Mutating an antibody Fv against an SMI1/KNR4 family protein

Let us begin with the surface that the antibody covers on our target, an SMI1/KNR4 family protein. One part is helical, with leucine and tyrosine side chains lying among acidic ones. Beside it are short strands and glycine-rich loops, where the backbone itself is open to a partner.

The target sequence is: MMYRELFEYPDNPASEEEIDHIKRWCGSFLPQDYLRFLRECNGAETPKGSASPDDSVVLWGAMESCELTEAYCYMDYIPRTLAIGSDGGGESIIFDRSQGETPDNWPIYRVPMGDLCLESMVLLAASFKEWREAGFPLKFENA

The starting antibody is: VH: QITLKESGPTLVKPTQTLTLTCTVSGFSLTNYLVHWIRQPPGKALEWLGVIINEIRMFYNAAFMSRLTITKDNSKNQVVLTMNNMDPVDTATYYCARLDSRYFPLDYWGQGTLVTVSS VL: DIQMTQSPSSLSASVGDRVTITCKASQDIMKYLAWYQQKPGKAPKLLIYDASRRATGVPDRFSGSGYGTDFTFTISSLQPEDIATYFCQQHFSIRATFGQGTKLEIK

Folding the sequences together gives this model.
């Protein structure tokens, strides 16, 4: 199965300029699986039912993730955030870039938009790769 | 069903303080931001502000010296307080929900007209 | 602040006409432009977001386009119930700003 086929409504691949932009914005290289996501579908939705029976997670593209993280002030409350999407029910999906030994280990959290703070963060996965392989759960499952 | 409803006084005298309450239903203020916007009769919409939490609020610079927004997530209420009202502040006041997926203002209250006069 | 300049301020058209309204942003806002319909005495209603995406339940005759600073809203075939004022709004920043509005009347 092609990587792009793991997603619903995938956008066109990110350009190298867009990839370079988000790398510069983060000040580092990106998680490899997330970079692959951007290079194959620069924004998409997860399969319906992955987040809840009637819902999907919207994953933003490279430019949107940088610009919306800044424009909606995520880093005022959670330093080194990269917000990458929404569950459609008021939860933001974010990387915490302050954790992990390398970008490949940036954990994925959800956090309520109306209560952005460290205490409200809920761990979803230890990496984007693990989150995707688990089916994009909105709840940490440590099997 | 998602609803927002503005309530408070409809007549205020100059120099008095206006307090309006937006009561929401069908969604949680823990998950969604609510903005305050007003519209003077026959004029454009003017954004007033938004509260994220008790530490971070954003206000329109033109009003920030007179404006306070607070919220109580357990009561489903967002409260606008505007000091030193003037007849030019006569307007319909709306609260509106910010969509968390794409960030437009997707649901609006019906609005409440506040008249400021002697 | 991001300034939104909307034109025209008013227009008259006949039922069945194609109507076009424009909105300019003072800076690049990517695709993050919304259009609202406000009927007399009513609250605004979201029609279009992300420049071109219709909100749920909005008829196909309403459409939008644009990216960056220049945006267009179109009603492909004007209906009598479309009498309203239409506003653009940038949703790029948490500090929302609105165009001045376009009052649409039927000839």
């Amino acid at each position: 199965m092609m990587y792009r086929e793991l997603f619903e409504y995938p956008d066109n691949p990110a350009s190298e300029e867009e990839i370079d932009h988000i790398k510069r914005w983060c000040g580092s290289f990106l998680p490899q699986d997330y970079l692959r996501f951007l290079r194959e579908c620069n924004g998409a939705e997860t399969p319906k039912g992955s987040a809840s029976p009637d819902d999907s997670v919207v994953l933003w593209g490279a430019m949107e993730s940088c610009e919306l993280t800044e424009a909606y002030c995520y880093m005022d409350y959670i330093p080194r955030t990269l917000a990458i999407g929404s569950d459609g029910g008021g939860e933001s999906i974010i990387f915490d870039r302050s954790q992990g030994e390398t970008p490949d280990n940036w954990p994925i959290y959800r956090v309520p938009m109306g209560d952005l703070c460290l205490e409200s963060m809920v761990l979803l996965a230890a990496s984007f790769k693990e989150w995707r392989e688990a089916g994009f759960p909105l709840k940490f499952e440590n099997a | 069903q998602i609803t927002l409803k503005e309530s408070g006084p409809t007549l205020v005298k100059p120099t008095q303080t206006l307090t309006l309450t937006c009561t929401v239903s069908g969604f949680s203020l823990t998950n969604y931001l609510v903005h305050w916007i007003r519209q003077p009769p026959g004029k454009a919409l003017e954004w007033l502000g938004v509260i994220i939490n008790e530490i971070r609020m954003f206000y329109n610079a033109a009003f920030m010296s007179r404006l306070t927004i607070t919220k109580d997530n357990s009561k489903n209420q967002v409260v606008l307080t505007m000091n030193n009202m003037d007849p030019v502040d006569t307007a319909t006041y709306y609260c509106a929900r910010l969509d968390s997926r794409y960030f437009p203002l997707d649901y609006w209250g019906q609005g409440t007209l506040v008249t400021v006069s002697s | 602040d991001i300034q939104m300049t909307q034109s025209p301020s008013s227009l008259s058209a006949s039922v069945g006409d194609r109507v076009t309204i424009t909105c300019k942003a003072s800076q690049d806002i990517m695709k993050y432009l919304a259009w609202y319909q406000q009927k007399p005495g009513k609250a605004p209603k979201l029609l279009i977001y992300d420049a071109s995406r219709r909100a749920t339940g909005v008829p196909d005759r309403f459409s939008g386009s644009g990216y960056g600073t220049d945006f267009t809203f179109t009603i492909s075939s004007l209906q009598p119930e479309d009498i309203a004022t239409y506003f653009c709004q940038q949703h790029f920043s948490i500090r929302a700003t609105f165009g001045q509005g376009t009052k649409l009347e039927i000839k």

Binder residues carry the label HC or LC, for heavy or light chain, and unlabelled residues are the target's. Numbering is sequential along each chain. All structures and outcomes here are computed predictions, so real binding may differ.

We start in CDR-H3. When HC Tyr102Ile is applied, binding is predicted to weaken. The tyrosine rests against the target's Val58, while the isoleucine variant cannot be placed reliably. Perhaps a short, branched side chain cannot reach what the ring covers. The starting design remains the running best.

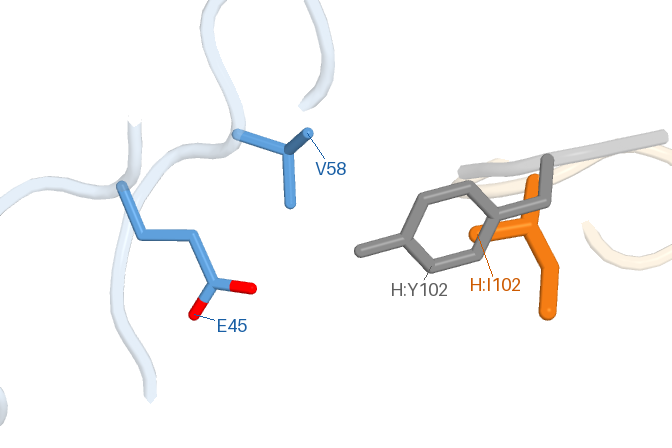
HC Tyr102Ile, with the old side chain in gray, the new one in orange, and target residues Glu45 and Val58 in blue. Dashes in these pictures mark polar contacts in a single prediction; a bond that most other predictions lack is treated as absent in the text.

With HC Arg101Lys, one position back, the binder appears in the model to hold the target more tightly. Lysine keeps the salt bridge to Asp55, the packing against Val58 and Gly88, and the hydrogen bond from its backbone to Trp60. It gives up arginine's contacts with Ser56 and Ser86, so the contacts alone do not explain the gain. We carry the lysine forward.

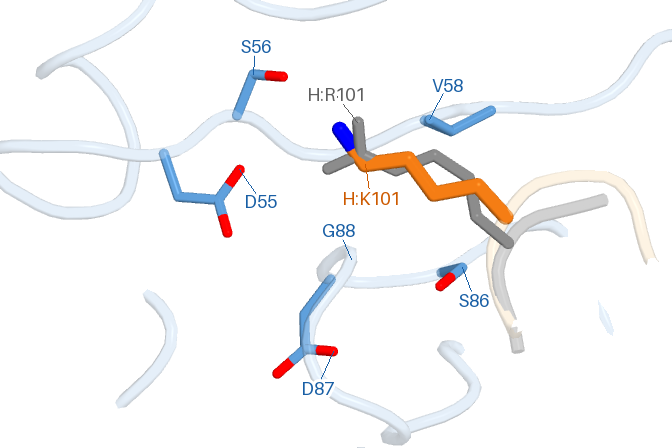
HC Arg101Lys among target residues Asp55, Ser56, Val58, Ser86 and Gly88.

The next step combines HC Leu98Phe, HC Ser100Asp, LC Arg53Glu and LC Ile94Leu, a set predicted to be very detrimental to binding. Beforehand, HC Ser100 hydrogen-bonds to Ser86 and Gly90, LC Arg53 pairs with Glu45, LC Ile94 leans on Tyr72, and HC Leu98 grazes that ring. No dependable arrangement emerges afterward. New negative charges on an acidic surface are plausible culprits, but we cannot separate the mutations.

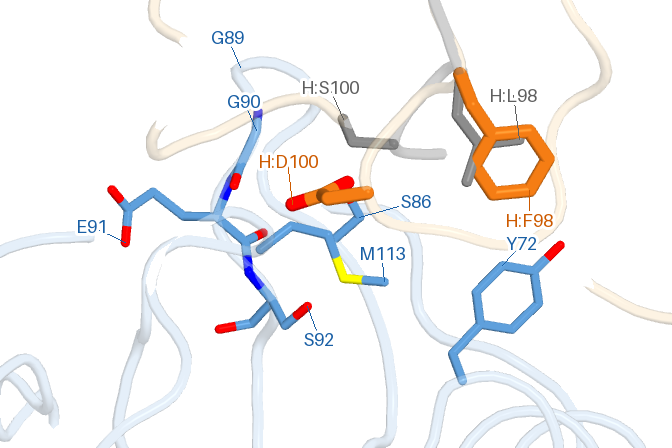
HC Ser100Asp and HC Leu98Phe, laid onto the earlier design's pose, near target residues Tyr72, Ser86, Gly90 and Glu91.

Against the running best, the HC Phe103Val variant loses on predicted affinity. This CDR-H3 phenylalanine sits in a hydrophobic patch made of Trp60, Leu68, Tyr72 and Met113. Valine's position is uncertain, but it may be too short to reach in.

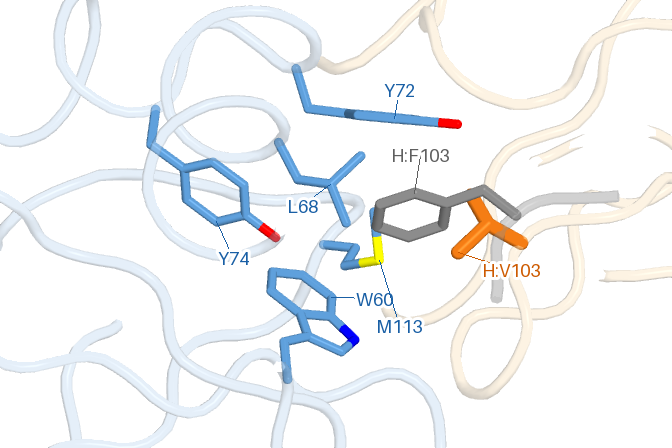
HC Phe103Val facing target residues Trp60, Leu68, Tyr72 and Met113.

When HC Tyr32Ala and HC Lys101Val are applied together, binding is expected to weaken sharply. The CDR-H1 tyrosine lies over the glycine loop, bonding to the backbone of Gly88 and Gly90, and the lysine pairs with Asp55. The model cannot settle on a placement for the variant, but neither new side chain could supply those polar interactions.

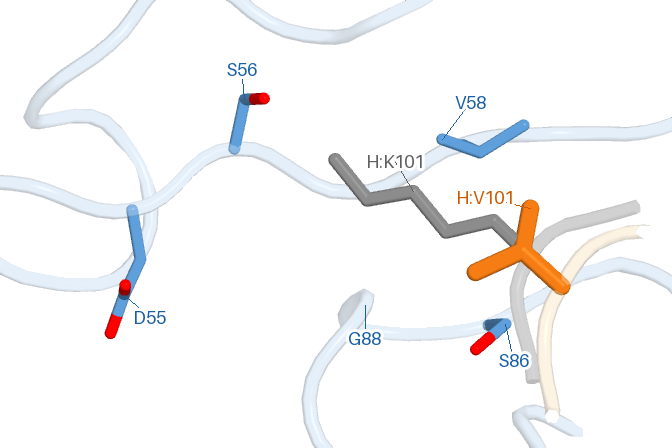
HC Lys101Val near target residues Asp55, Val58 and Gly88.

With LC Phe92Tyr, in CDR-L3, the modelled binder holds the target far less tightly. Phenylalanine sits against Glu67, and we have no trustworthy picture of the tyrosine. There may be no room for its hydroxyl, though the contacts leave so large a loss unexplained.

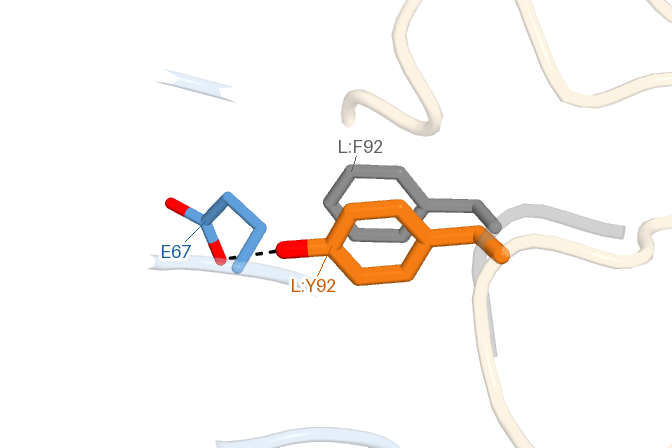
LC Phe92Tyr beside target residue Glu67.

LC Ile94Phe, in the same loop, is computed to be detrimental relative to the running best. Isoleucine nestles against Tyr72. Where the phenylalanine goes is unclear, but a rigid ring may be too bulky for that spot.

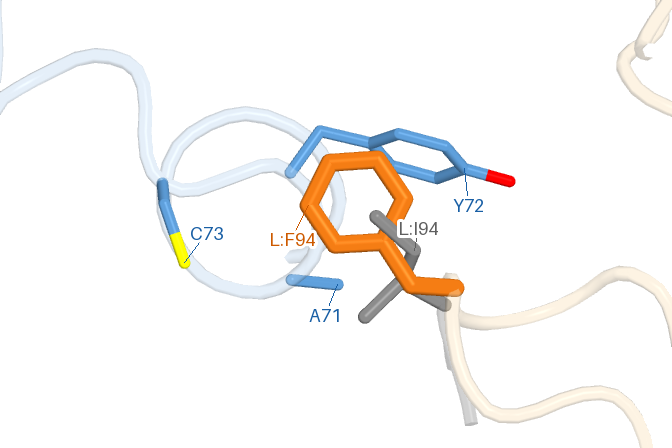
LC Ile94Phe with target residues Ala71, Tyr72 and Cys73.

Against the running best, the variant with HC Tyr102Val and HC Phe103Ile loses heavily on predicted affinity. In the running best, the tyrosine touches Val58 and also hydrogen-bonds to Glu45, while the phenylalanine occupies the hydrophobic patch. The new contacts are unknown, but the result echoes the single mutations: side chains that branch near the backbone seem to suit neither position.

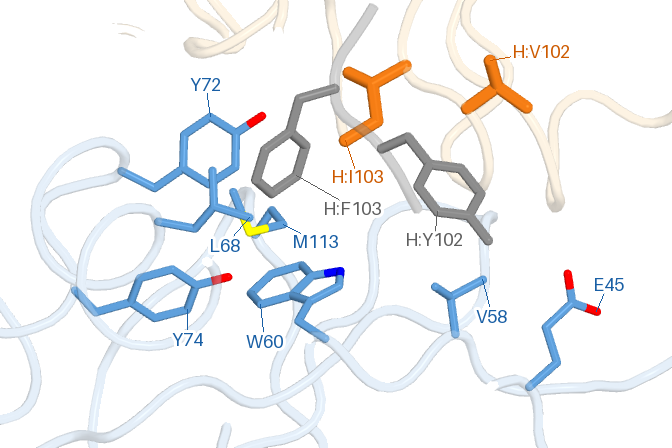
HC Tyr102Val and HC Phe103Ile with target residues Glu45, Val58, Trp60, Leu68 and Tyr72.

When HC Tyr102Glu and LC Tyr32Trp are applied, the computed grip on the target weakens greatly. Each tyrosine had hydrogen-bonded to a glutamate, HC Tyr102 to Glu45 and LC Tyr32, in CDR-L1, to Glu64. The variant finds no convincing fit. Repulsion between HC Glu102 and Glu45 is a reasonable guess, although the tryptophan may contribute.

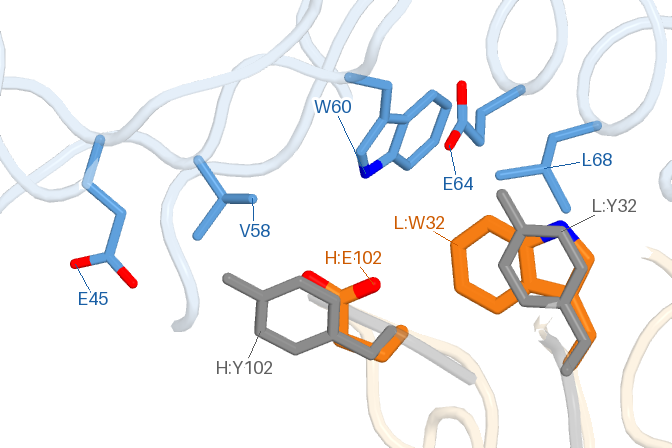
HC Tyr102Glu and LC Tyr32Trp near target residues Glu45, Val58, Glu64 and Leu68.

With HC Ser100Leu, the binder is predicted to bind much less tightly. This small CDR-H3 serine tucks against Gly90, bonding to its backbone and to Ser86. Leucine cannot be located with confidence, but it lacks the hydroxyl and probably crowds the loop. The running best still carries only HC Arg101Lys.

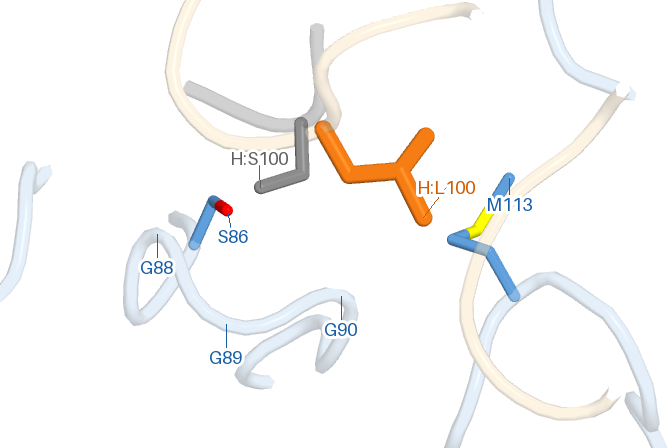
HC Ser100Leu beside target residues Ser86, Gly88, Gly89 and Gly90.

The pair HC Tyr32Arg and HC Phe103Leu is expected to be highly beneficial for binding. Arginine bonds to the backbone of Gly88 and Gly89, where tyrosine used Gly88 and Gly90. Leucine retains only Tyr72 from the hydrophobic patch. Elsewhere, HC Lys101 gains a salt bridge to Glu45 and loses its Trp60 bond, HC Ser100 trades a bond to Ser86 for one to the Asp87 backbone, and HC Asn53 bonds to the Leu116 backbone. Added positive charge and a resettled CDR-H3 may both help, but neither mutation is tested alone. Both are carried forward.

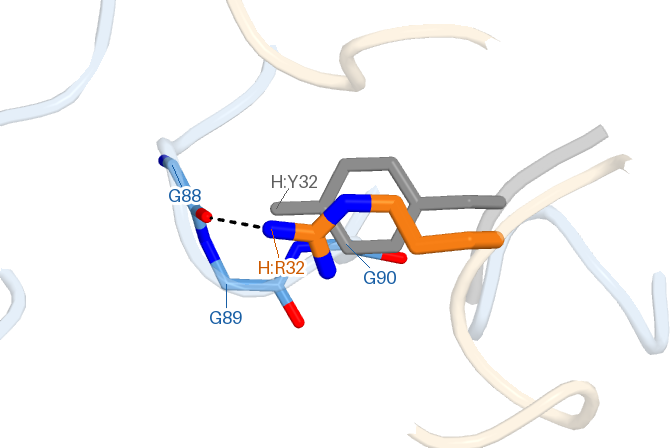
HC Tyr32Arg over target residues Gly88, Gly89 and Gly90.

Against this new running best, the variant with HC Asn31Tyr, HC Arg32Phe, HC Met57Gly and HC Phe58Glu wins by a wide margin on predicted affinity. In CDR-H1, HC Tyr31 drops asparagine's hydrogen bond to Glu91 but spreads across Gly90, Glu91 and Pro112. HC Phe32 covers Gly89 and Gly90 without arginine's hydrogen bonds. Flat rings plausibly suit this exposed backbone.

In CDR-H2, HC Gly57 brushes Tyr77, whereas methionine had no lasting contact. HC Glu58 still touches Cys73 and adds a hydrogen bond to Tyr77, despite sitting near the negative Asp76. HC Arg56 exchanges its Asp76 salt bridge for a bond to that residue's backbone, while HC Leu33 meets Met113 and HC Asn53 meets Asp115. The credit belongs to the group, and we keep all four mutations.

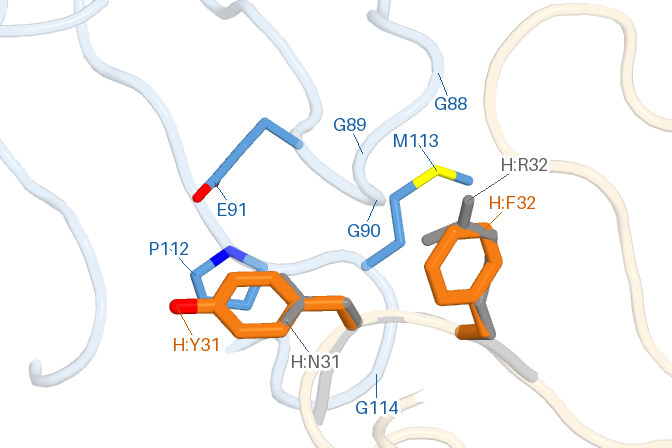
HC Asn31Tyr and HC Arg32Phe with target residues Gly89, Gly90, Glu91 and Pro112.

When LC Tyr32Trp is applied alone, modelled binding weakens. Tryptophan still lies against Glu64 and Leu68 but loses the hydrogen bond to Glu64, which suggests that a polar link matters here. CDR-H3 also changes: HC Leu103 reaches Leu68, while HC Ser100 and HC Lys101 lose contacts with Asp87.

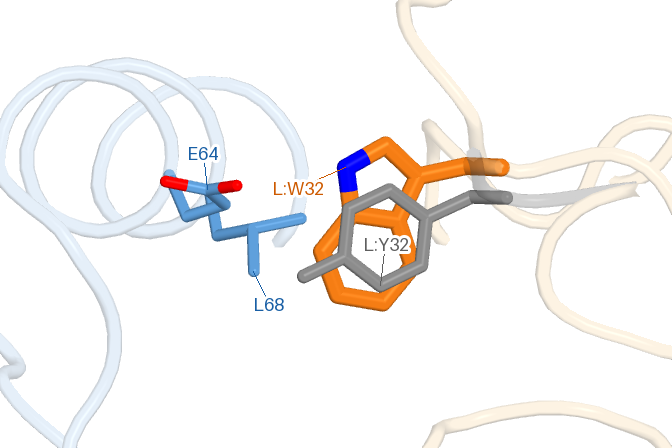
LC Tyr32Trp beside target residues Glu64 and Leu68.

With HC Leu98Ile and LC Ile94Tyr, the binder is expected to bind less tightly. HC Ile98 meets Tyr72 more fully than leucine did. LC Tyr94 spreads over Ala71, Tyr72 and Cys73 but loses isoleucine's main-chain hydrogen bond with Ala71, whose backbone now bonds to LC Ser93. The extra packing does not account for a loss, though LC position 94 may again be a poor home for a ring.

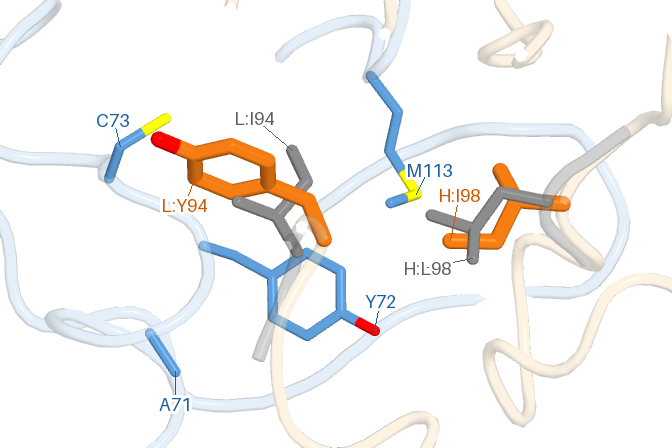
LC Ile94Tyr and HC Leu98Ile around target residues Ala71, Tyr72, Cys73 and Met113.

HC Tyr31His with LC Tyr32Lys is predicted to be roughly neutral for binding. Histidine keeps the tyrosine's packing partners and adds a hydrogen bond to Glu91. Lysine stays against Leu68 and replaces the hydrogen bond to Glu64 with a salt bridge. CDR-H3 gains bonds to Ser86 and Trp60 but loses others to Ser56 and Asp87, so the changes may cancel. The running best stands.

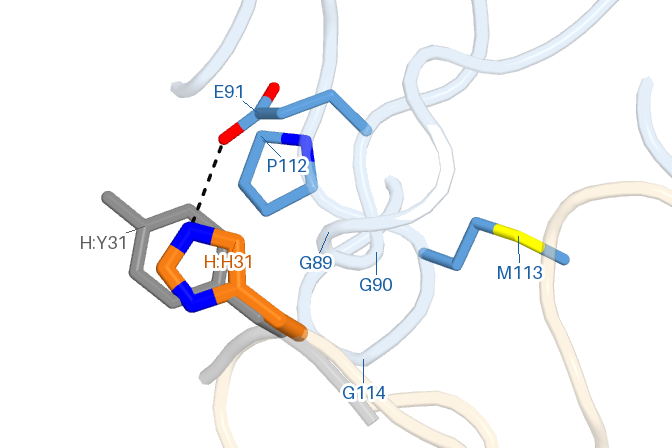
HC Tyr31His near target residues Gly90, Glu91 and Pro112.

The best design of the series therefore differs from the start by HC Asn31Tyr, HC Tyr32Phe, HC Met57Gly, HC Phe58Glu, HC Arg101Lys and HC Phe103Leu. Its interface is modelled with confidence, and its predicted binding is far stronger.

Its sequence is: VH: QITLKESGPTLVKPTQTLTLTCTVSGFSLTYFLVHWIRQPPGKALEWLGVIINEIRGEYNAAFMSRLTITKDNSKNQVVLTMNNMDPVDTATYYCARLDSKYLPLDYWGQGTLVTVSS VL: DIQMTQSPSSLSASVGDRVTITCKASQDIMKYLAWYQQKPGKAPKLLIYDASRRATGVPDRFSGSGYGTDFTFTISSLQPEDIATYFCQQHFSIRATFGQGTKLEIK

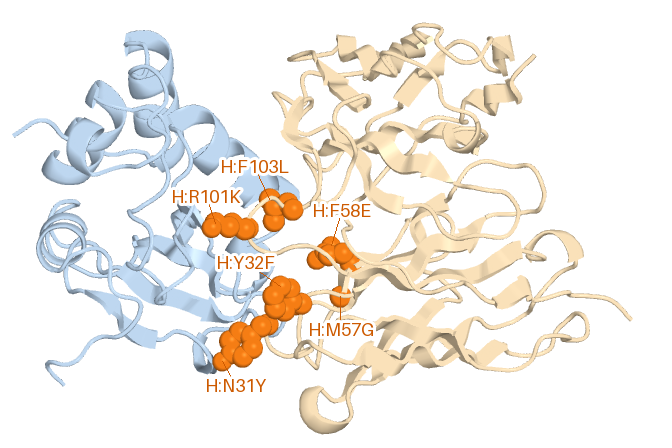
The whole final complex, with the target pale blue, the binder pale orange, and side chains that differ from the start as orange spheres.

So what does this target want? At the glycine loop, the predictions favor a small serine at HC 100 and rings at HC 31 and HC 32, although those rings arrive together with HC Gly57 and HC Glu58 near Tyr77. In CDR-H3 they also favor lysine at HC 101 facing Asp55, and tyrosine at HC 102 reaching Glu45 and Val58. HC 103 does well with a hydrophobic side chain against Tyr72, leucine in the best design. Along the helical part, they favor phenylalanine at LC 92, isoleucine at LC 94, and a hydrogen-bonding or positive partner for Glu64 at LC 32.

The predictions argue against valine or isoleucine at HC 102 and HC 103, bulk at HC 100, tyrosine at LC 92, rings at LC 94 and tryptophan at LC 32. More tentatively, since the evidence comes from combined mutations, they also disfavor new negative charge beside Glu45 or the glycine loop.